Q: The target is methylated-DNA--protein-cysteine methyltransferase from Actinomycetes.

Target sequence: MRLLVSSPVGALGVHVEAGTVVGVRFGATAGTSEPHPVRDELNAYFAGALTSFTTPMEFRGGSAFERAVWAEIAQIPYGETVTYGQIATALGDPGAARAVGTACNHNPLPVVVACHRVVGAGGKMVGFGGGLDRKRRLLELEARVTFQRSWG

Starting minibinder: MSRRESRRRRAVIPAARILAILFFWENRRRPDSAYSEVRVGDYVFEFRRDDGRFRFRVYRRSDGEVLQ

Co-folded model of the target and the binder:
Amino acid sequence: MRLLVSSPVGALGVHVEAGTVVGVRFGATAGTSEPHPVRDELNAYFAGALTSFTTPMEFRGGSAFERAVWAEIAQIPYGETVTYGQIATALGDPGAARAVGTACNHNPLPVVVACHRVVGAGGKMVGFGGGLDRKRRLLELEARVTFQRSWG
Amino acid sequence: MSRRESRRRRAVIPAARILAILFFWENRRRPDSAYSEVRVGDYVFEFRRDDGRFRFRVYRRSDGEVLQ
């Protein structure tokens, strides 16, 4: 099943198999608009009402290194960032920050697995498979929601 | 410091770093100074770029207590 989901960062294509999310694409032009739990979670995320996705997901493909990077990315809390170097160090290879960046750009499940939360040293905005404008918008959303919830 | 205020500080500082990152990115190519601020309740989040240097500060407006 392929869903088409409207969002502030453009239409998302979501590939679901047996209730599991196996792909997310920016700039999608085709898909069903039928109700689905992952659509509800994406709508809630962009409305600022959801900070953690519960829909099952699975990485299809990717090297062992890429899957390890994506698993580390999945642990980054909402409204926080880490650097490519921090992920490299967490994986036991502190010299691999560039390779981590490449793996981040190959993330098959953007938004749901939050590669937008990974930044360069000193907080530099570098690379994002969906483009830096989308990365900026995702980060700005999470920061503003975190402020609202902390001061609510 | 109350437990509620401590929770606010723990959650807010990472989010403020995101706003600092976005300010730096938007202004990294400017030859002159840049300034921006965001106010959330009693707190002010200052983002400044002078002479190619980025500064980020958080303070409480009511008493001037610096948090970051």

A: Every structure described here, and every gain, loss or lack of change in binding, is a computational estimate rather than a measurement.

Q: Characterise the binding outcome of A15E/A16L in the binder.

A: Predicted binding is greatly impaired. In the parent, A15 on helix 1 nestles against target A143, T146 and F147, while binder A16 only grazes F147. The mutant cannot be placed reliably on the target. A charged glutamate may fit poorly in the snug space around position 15, but the two mutations are not tested separately.

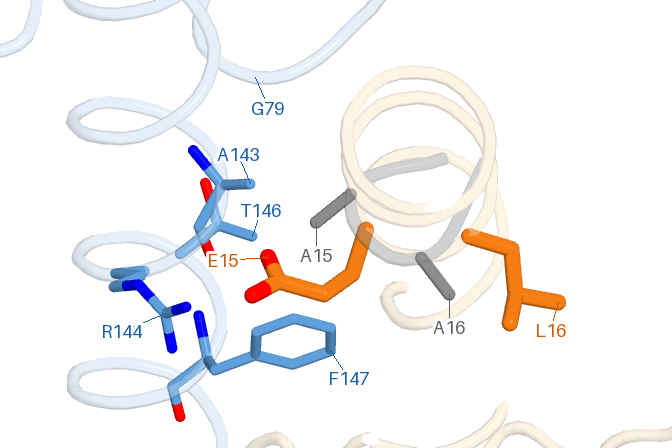
A15E/A16L laid onto the parent's pose, with old side chains gray, new ones orange, and target G79, A143, R144, T146 and F147 blue. The close-ups each come from a single predicted structure, whose polar contacts are dashed; the text goes by what most predictions agree on, which may be fewer bonds.

Q: Give me a call on I21V/L22D: keep, cut, or indifferent?

A: Cut; predicted binding worsens sharply. On helix 1, I21 lies against target V119, G123 and M125, and L22 against target R136, L139 and E140. With one shortened and the other charged, no convincing complex forms, plausibly because too much nonpolar surface is lost.

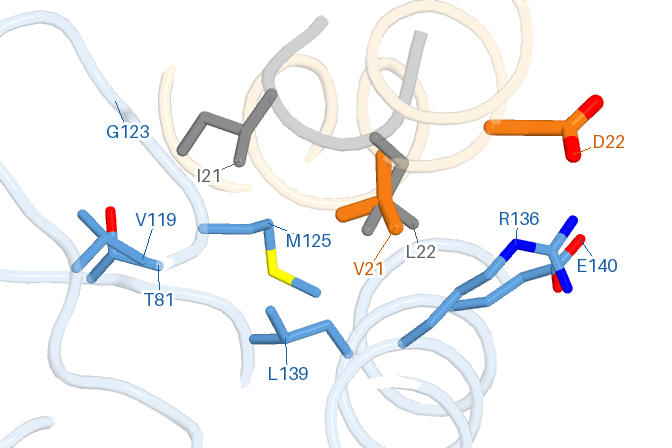
I21V/L22D laid onto the parent's pose, near target V119, G123, M125, R136, L139 and E140.

Q: Should I prioritize W25I when choosing which binders to make?

A: No, deprioritize it; expected binding falls steeply. W25 on binder helix 1 covers target M125 and L132, and the mutant has no dependable binding position. Isoleucine is also hydrophobic, so the reach and breadth of the tryptophan ring probably matter.

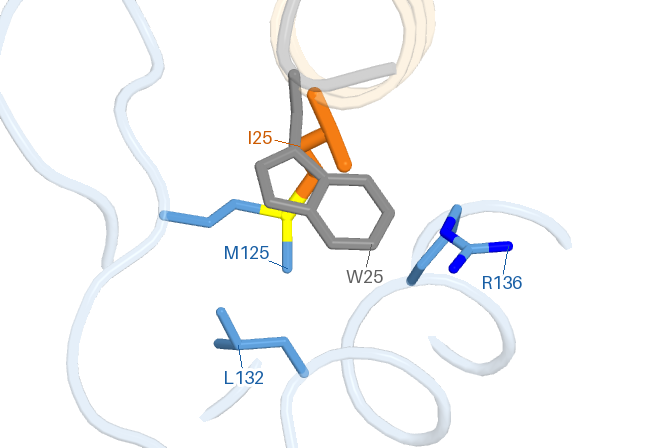
W25I beside target M125, L132 and R136.

Q: What is the binding outcome of Y43M?

A: Predicted binding is essentially unchanged, so the starting design remains the parent. Tyrosine and methionine both reach target W151 from binder strand 2, suggesting that a long, flexible nonpolar chain can stand in for the ring.

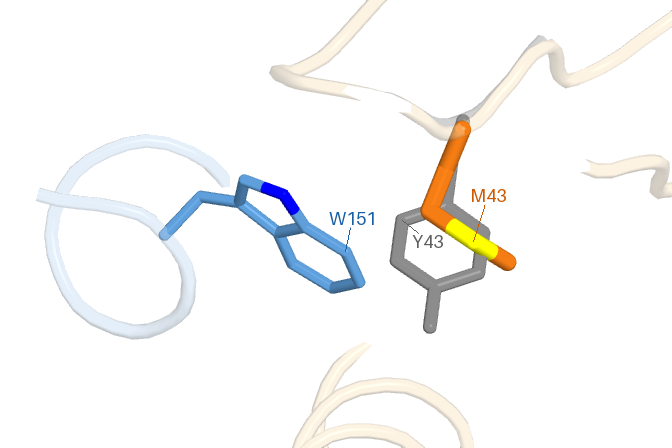
Y43M beside target W151.

Q: Keep, cut, or indifferent on L22E?

A: Cut; modelled binding is far worse. The leucine's contacts with target R136, L139 and E140 give way to an uncertain placement of the whole binder. Although an arginine is nearby, glutamate probably pays for burying its charge and may be repelled by E140.

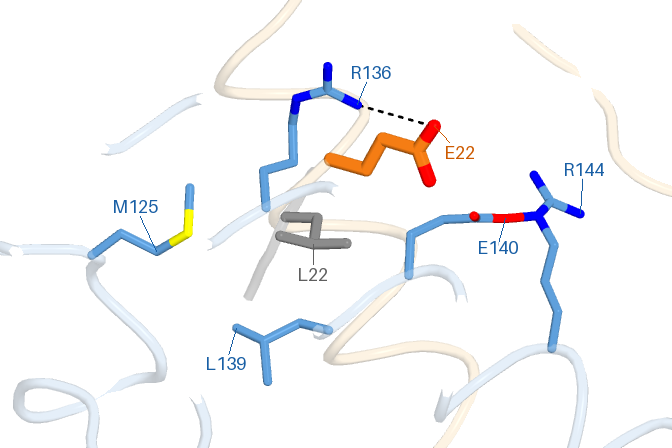
L22E among target M125, R136, L139, E140 and R144.

Q: Should I prioritize V12L?

A: Yes; predicted binding rises, and this design becomes the parent. V12 on helix 1 touches target F147 and W151, whereas leucine touches F147 and S150. The longer side chain may fill the space beside this target helix more fully.

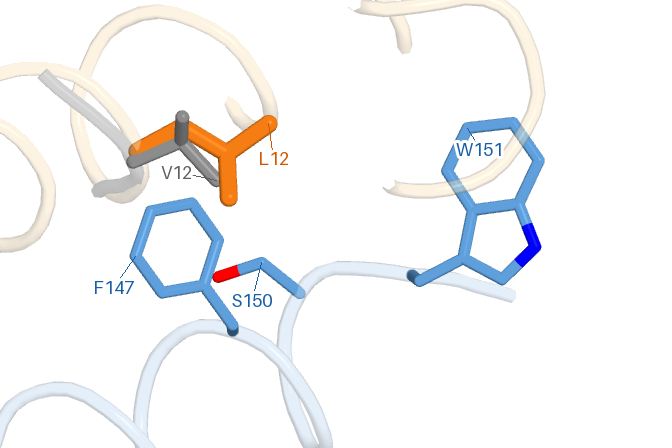
V12L beside target F147, S150 and W151.

Q: Characterise the outcome of L19F/L22I.

A: Predicted binding is greatly improved, and both helix 1 mutations are carried forward. Position 19 keeps target A143 and trades F147 for R144, whose long side chain can lie along an aromatic ring. Position 22 keeps target R136 and E140 but leaves L139.

Elsewhere, binder E26 gains a salt bridge to target R136, and binder R8 and R39 gain backbone hydrogen bonds to target W151 and R144, respectively. Binder L12, P14 and A15 lose their respective contacts with target S150, E80 and T146. The binder seems to settle differently, and neither mutation can take the credit alone.

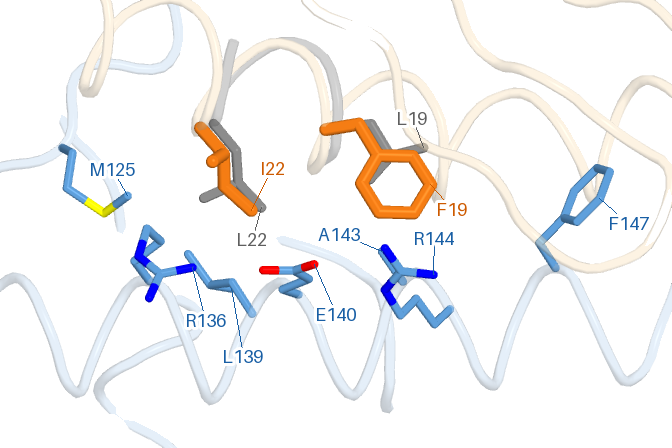
L19F/L22I among target R136, L139, E140, A143, R144 and F147.

Q: What is your call on F45L?

A: Cut; computed binding worsens. F45 on strand 2 meets target F147, while leucine makes no lasting contact, perhaps for lack of reach. The binder's E26 salt bridge and R39 hydrogen bond also disappear, and its V40 shifts from target Q148 to W151.

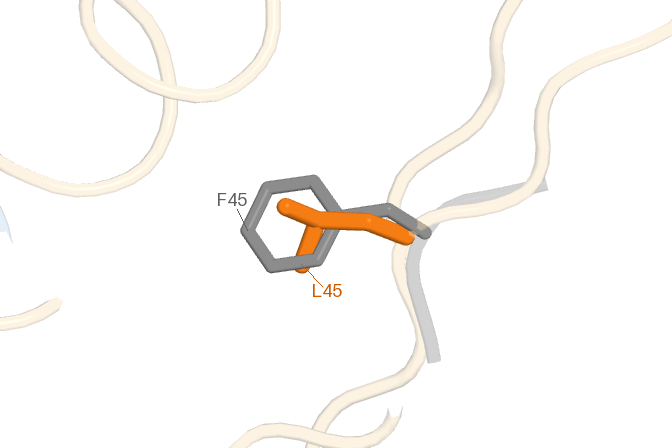
F45L, with the parent laid onto the mutant's pose.

Q: Does I22D deserve priority?

A: No; predicted binding drops sharply. The parent's isoleucine rests against target R136 and E140, but aspartate yields no trustworthy arrangement. As with glutamate, the likely problem is a charge where the carbon stretches of those target side chains favor a nonpolar partner.

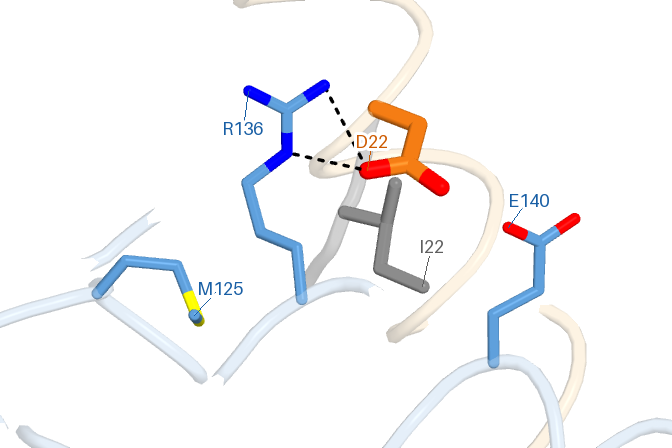
I22D beside target M125, R136 and E140.

Q: How would you characterise I21Q?

A: Modelled binding is severely impaired. Glutamine keeps target G123 and forms a hydrogen bond to T81, but loses the isoleucine's contact with V119. Binder A15 also picks up target F147. These gains apparently cannot offset putting a polar amide against a largely nonpolar loop.

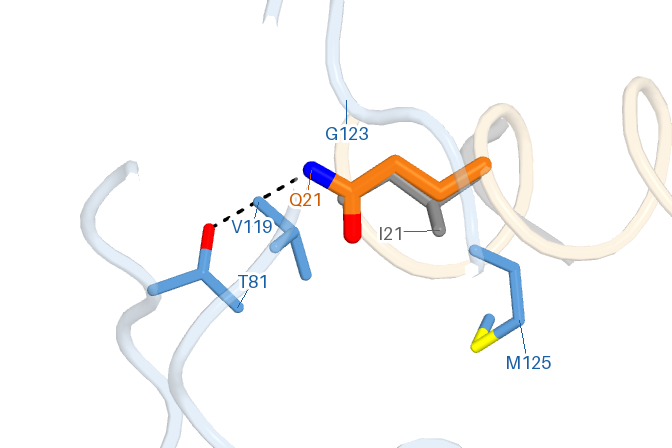
I21Q among target T81, V119, G123 and M125.

Q: Keep, cut, or indifferent on E26D/R39K?

A: Indifferent; predicted binding is flat, and the parent stays. Aspartate on helix 1 preserves the salt bridge to target R136. Lysine on strand 1 preserves the backbone hydrogen bond to target R144, which need not depend on the side chain. Binder A15 gains contact with target F147, while binder R8 loses its backbone bond to target W151.

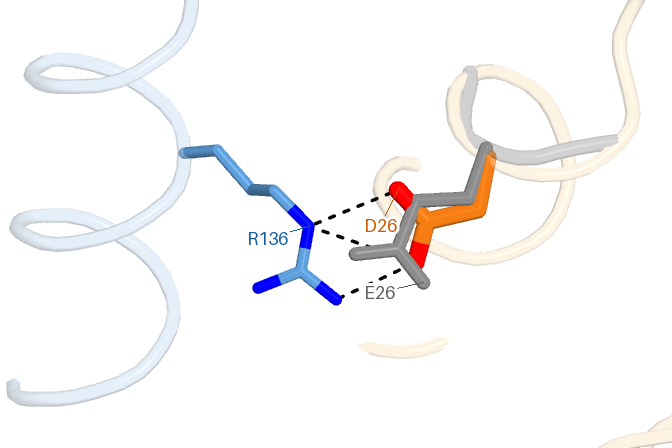
E26D beside target R136.

Q: Should I prioritize P14S?

A: Yes; expected binding rises, making this the new parent. Proline only brushes target G79 and E80, and serine just as lightly brushes those and T146, so the contacts do not explain the gain. Removing a proline may let binder helix 1 form more regularly.

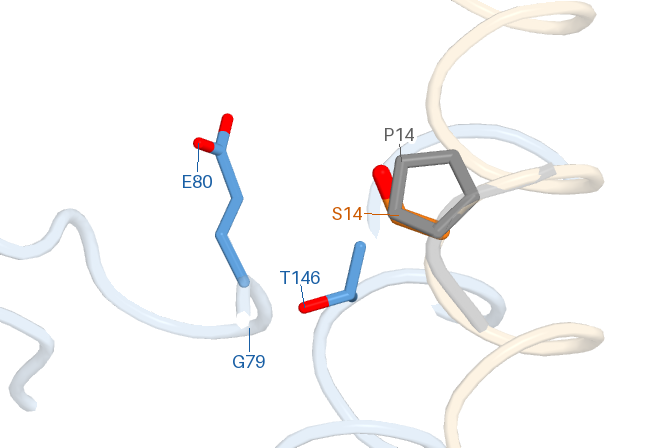
P14S near target G79, E80 and T146.

Q: Characterise the binding outcome of I22Q/F45I.

A: Predicted binding is greatly impaired. In the parent, I22 meets target R136 and E140, and F45 meets target F147; the mutant finds no reliable fit. Polarity at 22 and loss of the ring at 45 could both contribute, given the earlier designs.

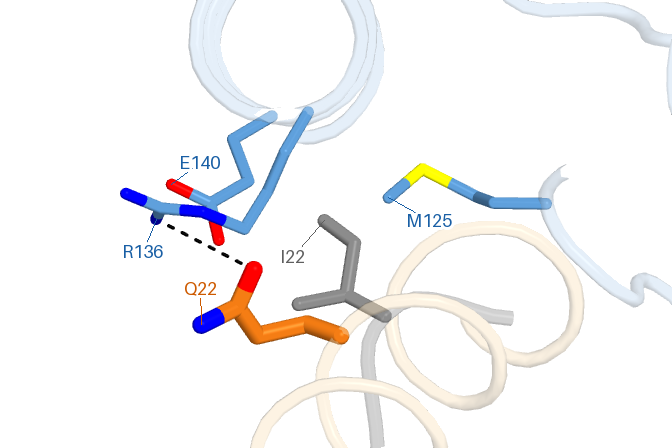
I22Q beside target M125, R136 and E140.

Q: Give me a call on I18V.

A: Indifferent; computed binding is about level, so the parent keeps isoleucine. The shorter valine on helix 1 holds target L139 and A143 but no longer reaches G79 and T81. Those loop contacts appear dispensable at this position.

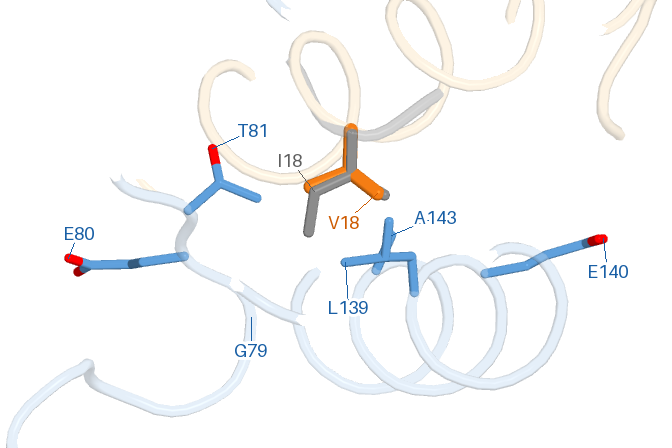
I18V among target G79, T81, L139 and A143.

Q: Is R8M one to prioritize?

A: No particular reason; predicted binding hardly changes, and R8 stays. Methionine on helix 1 still lies against target S150 and W151 and retains the backbone hydrogen bond to W151. The arginine's hydrogen bond to the S150 backbone is lost, seemingly at little cost.

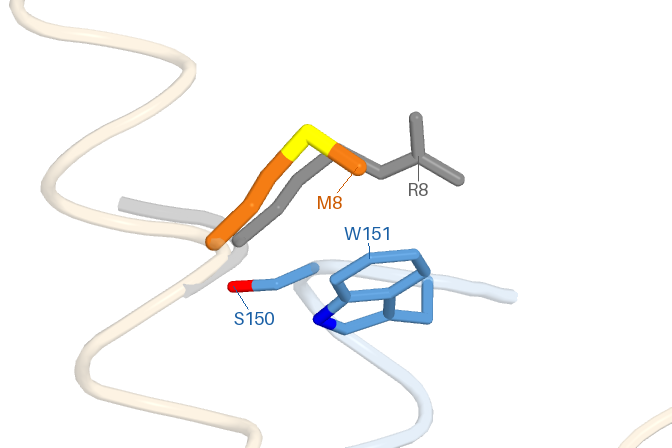
R8M beside target S150 and W151.

Q: What is the binding outcome of Y43L?

A: Predicted binding is impaired, so the parent stands. Leucine on strand 2 touches target F147 and W151, as tyrosine does. However, binder R8 loses its hold on target S150 and exchanges one hydrogen bond with W151 for another, while binder A11 and A15 gain target S150 and F147, respectively. Since methionine is tolerated in an earlier parent, leucine's shorter, branched shape may matter more than the missing ring.

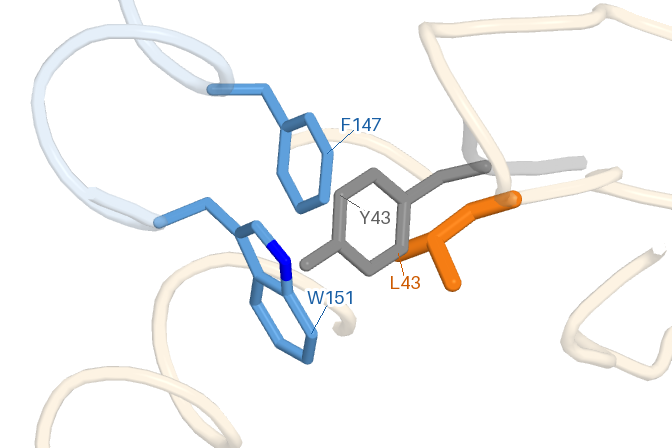
Y43L beside target F147 and W151.

Q: Which design comes out best overall?

A: The one carrying V12L/P14S/L19F/L22I, which is predicted to bind far better than the start and has a confidently modelled interface.

Its sequence: MSRRESRRRRALISAARIFAIIFFWENRRRPDSAYSEVRVGDYVFEFRRDDGRFRFRVYRRSDGEVLQ

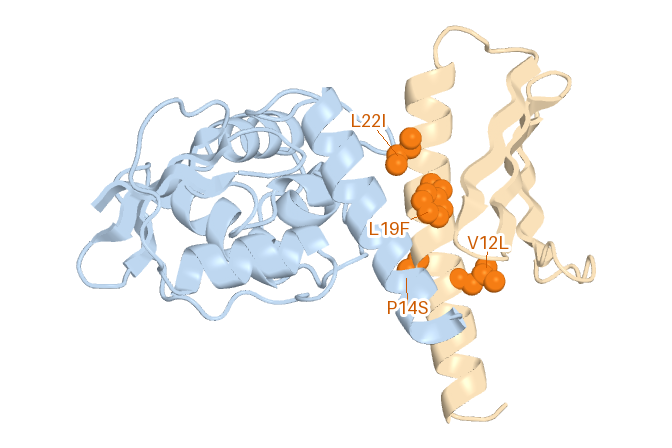
The final complex, with the target pale blue, the binder pale orange and the V12L/P14S/L19F/L22I side chains as orange spheres.

Q: What does this target want from a binder?

A: The predictions favor a largely nonpolar helix face laid along the target's helical stretch from L132 to W151 and the neighboring loops. On the binder, that means leucine at 12, isoleucine or valine at 18, isoleucine at 21, a broad tryptophan at 25, and phenylalanine at 19 paired with isoleucine at 22. Position 15 is probably best kept small, and serine is preferred to proline at 14.

Around target F147 and W151, they favor phenylalanine at binder position 45 and tyrosine, or possibly methionine, at 43. Binder positions 8, 26 and 39 tolerate the replacements tried. The changes to avoid, according to the predictions, are acidic residues at 22, glutamine at 21, isoleucine at 25, and leucine at 43 or 45.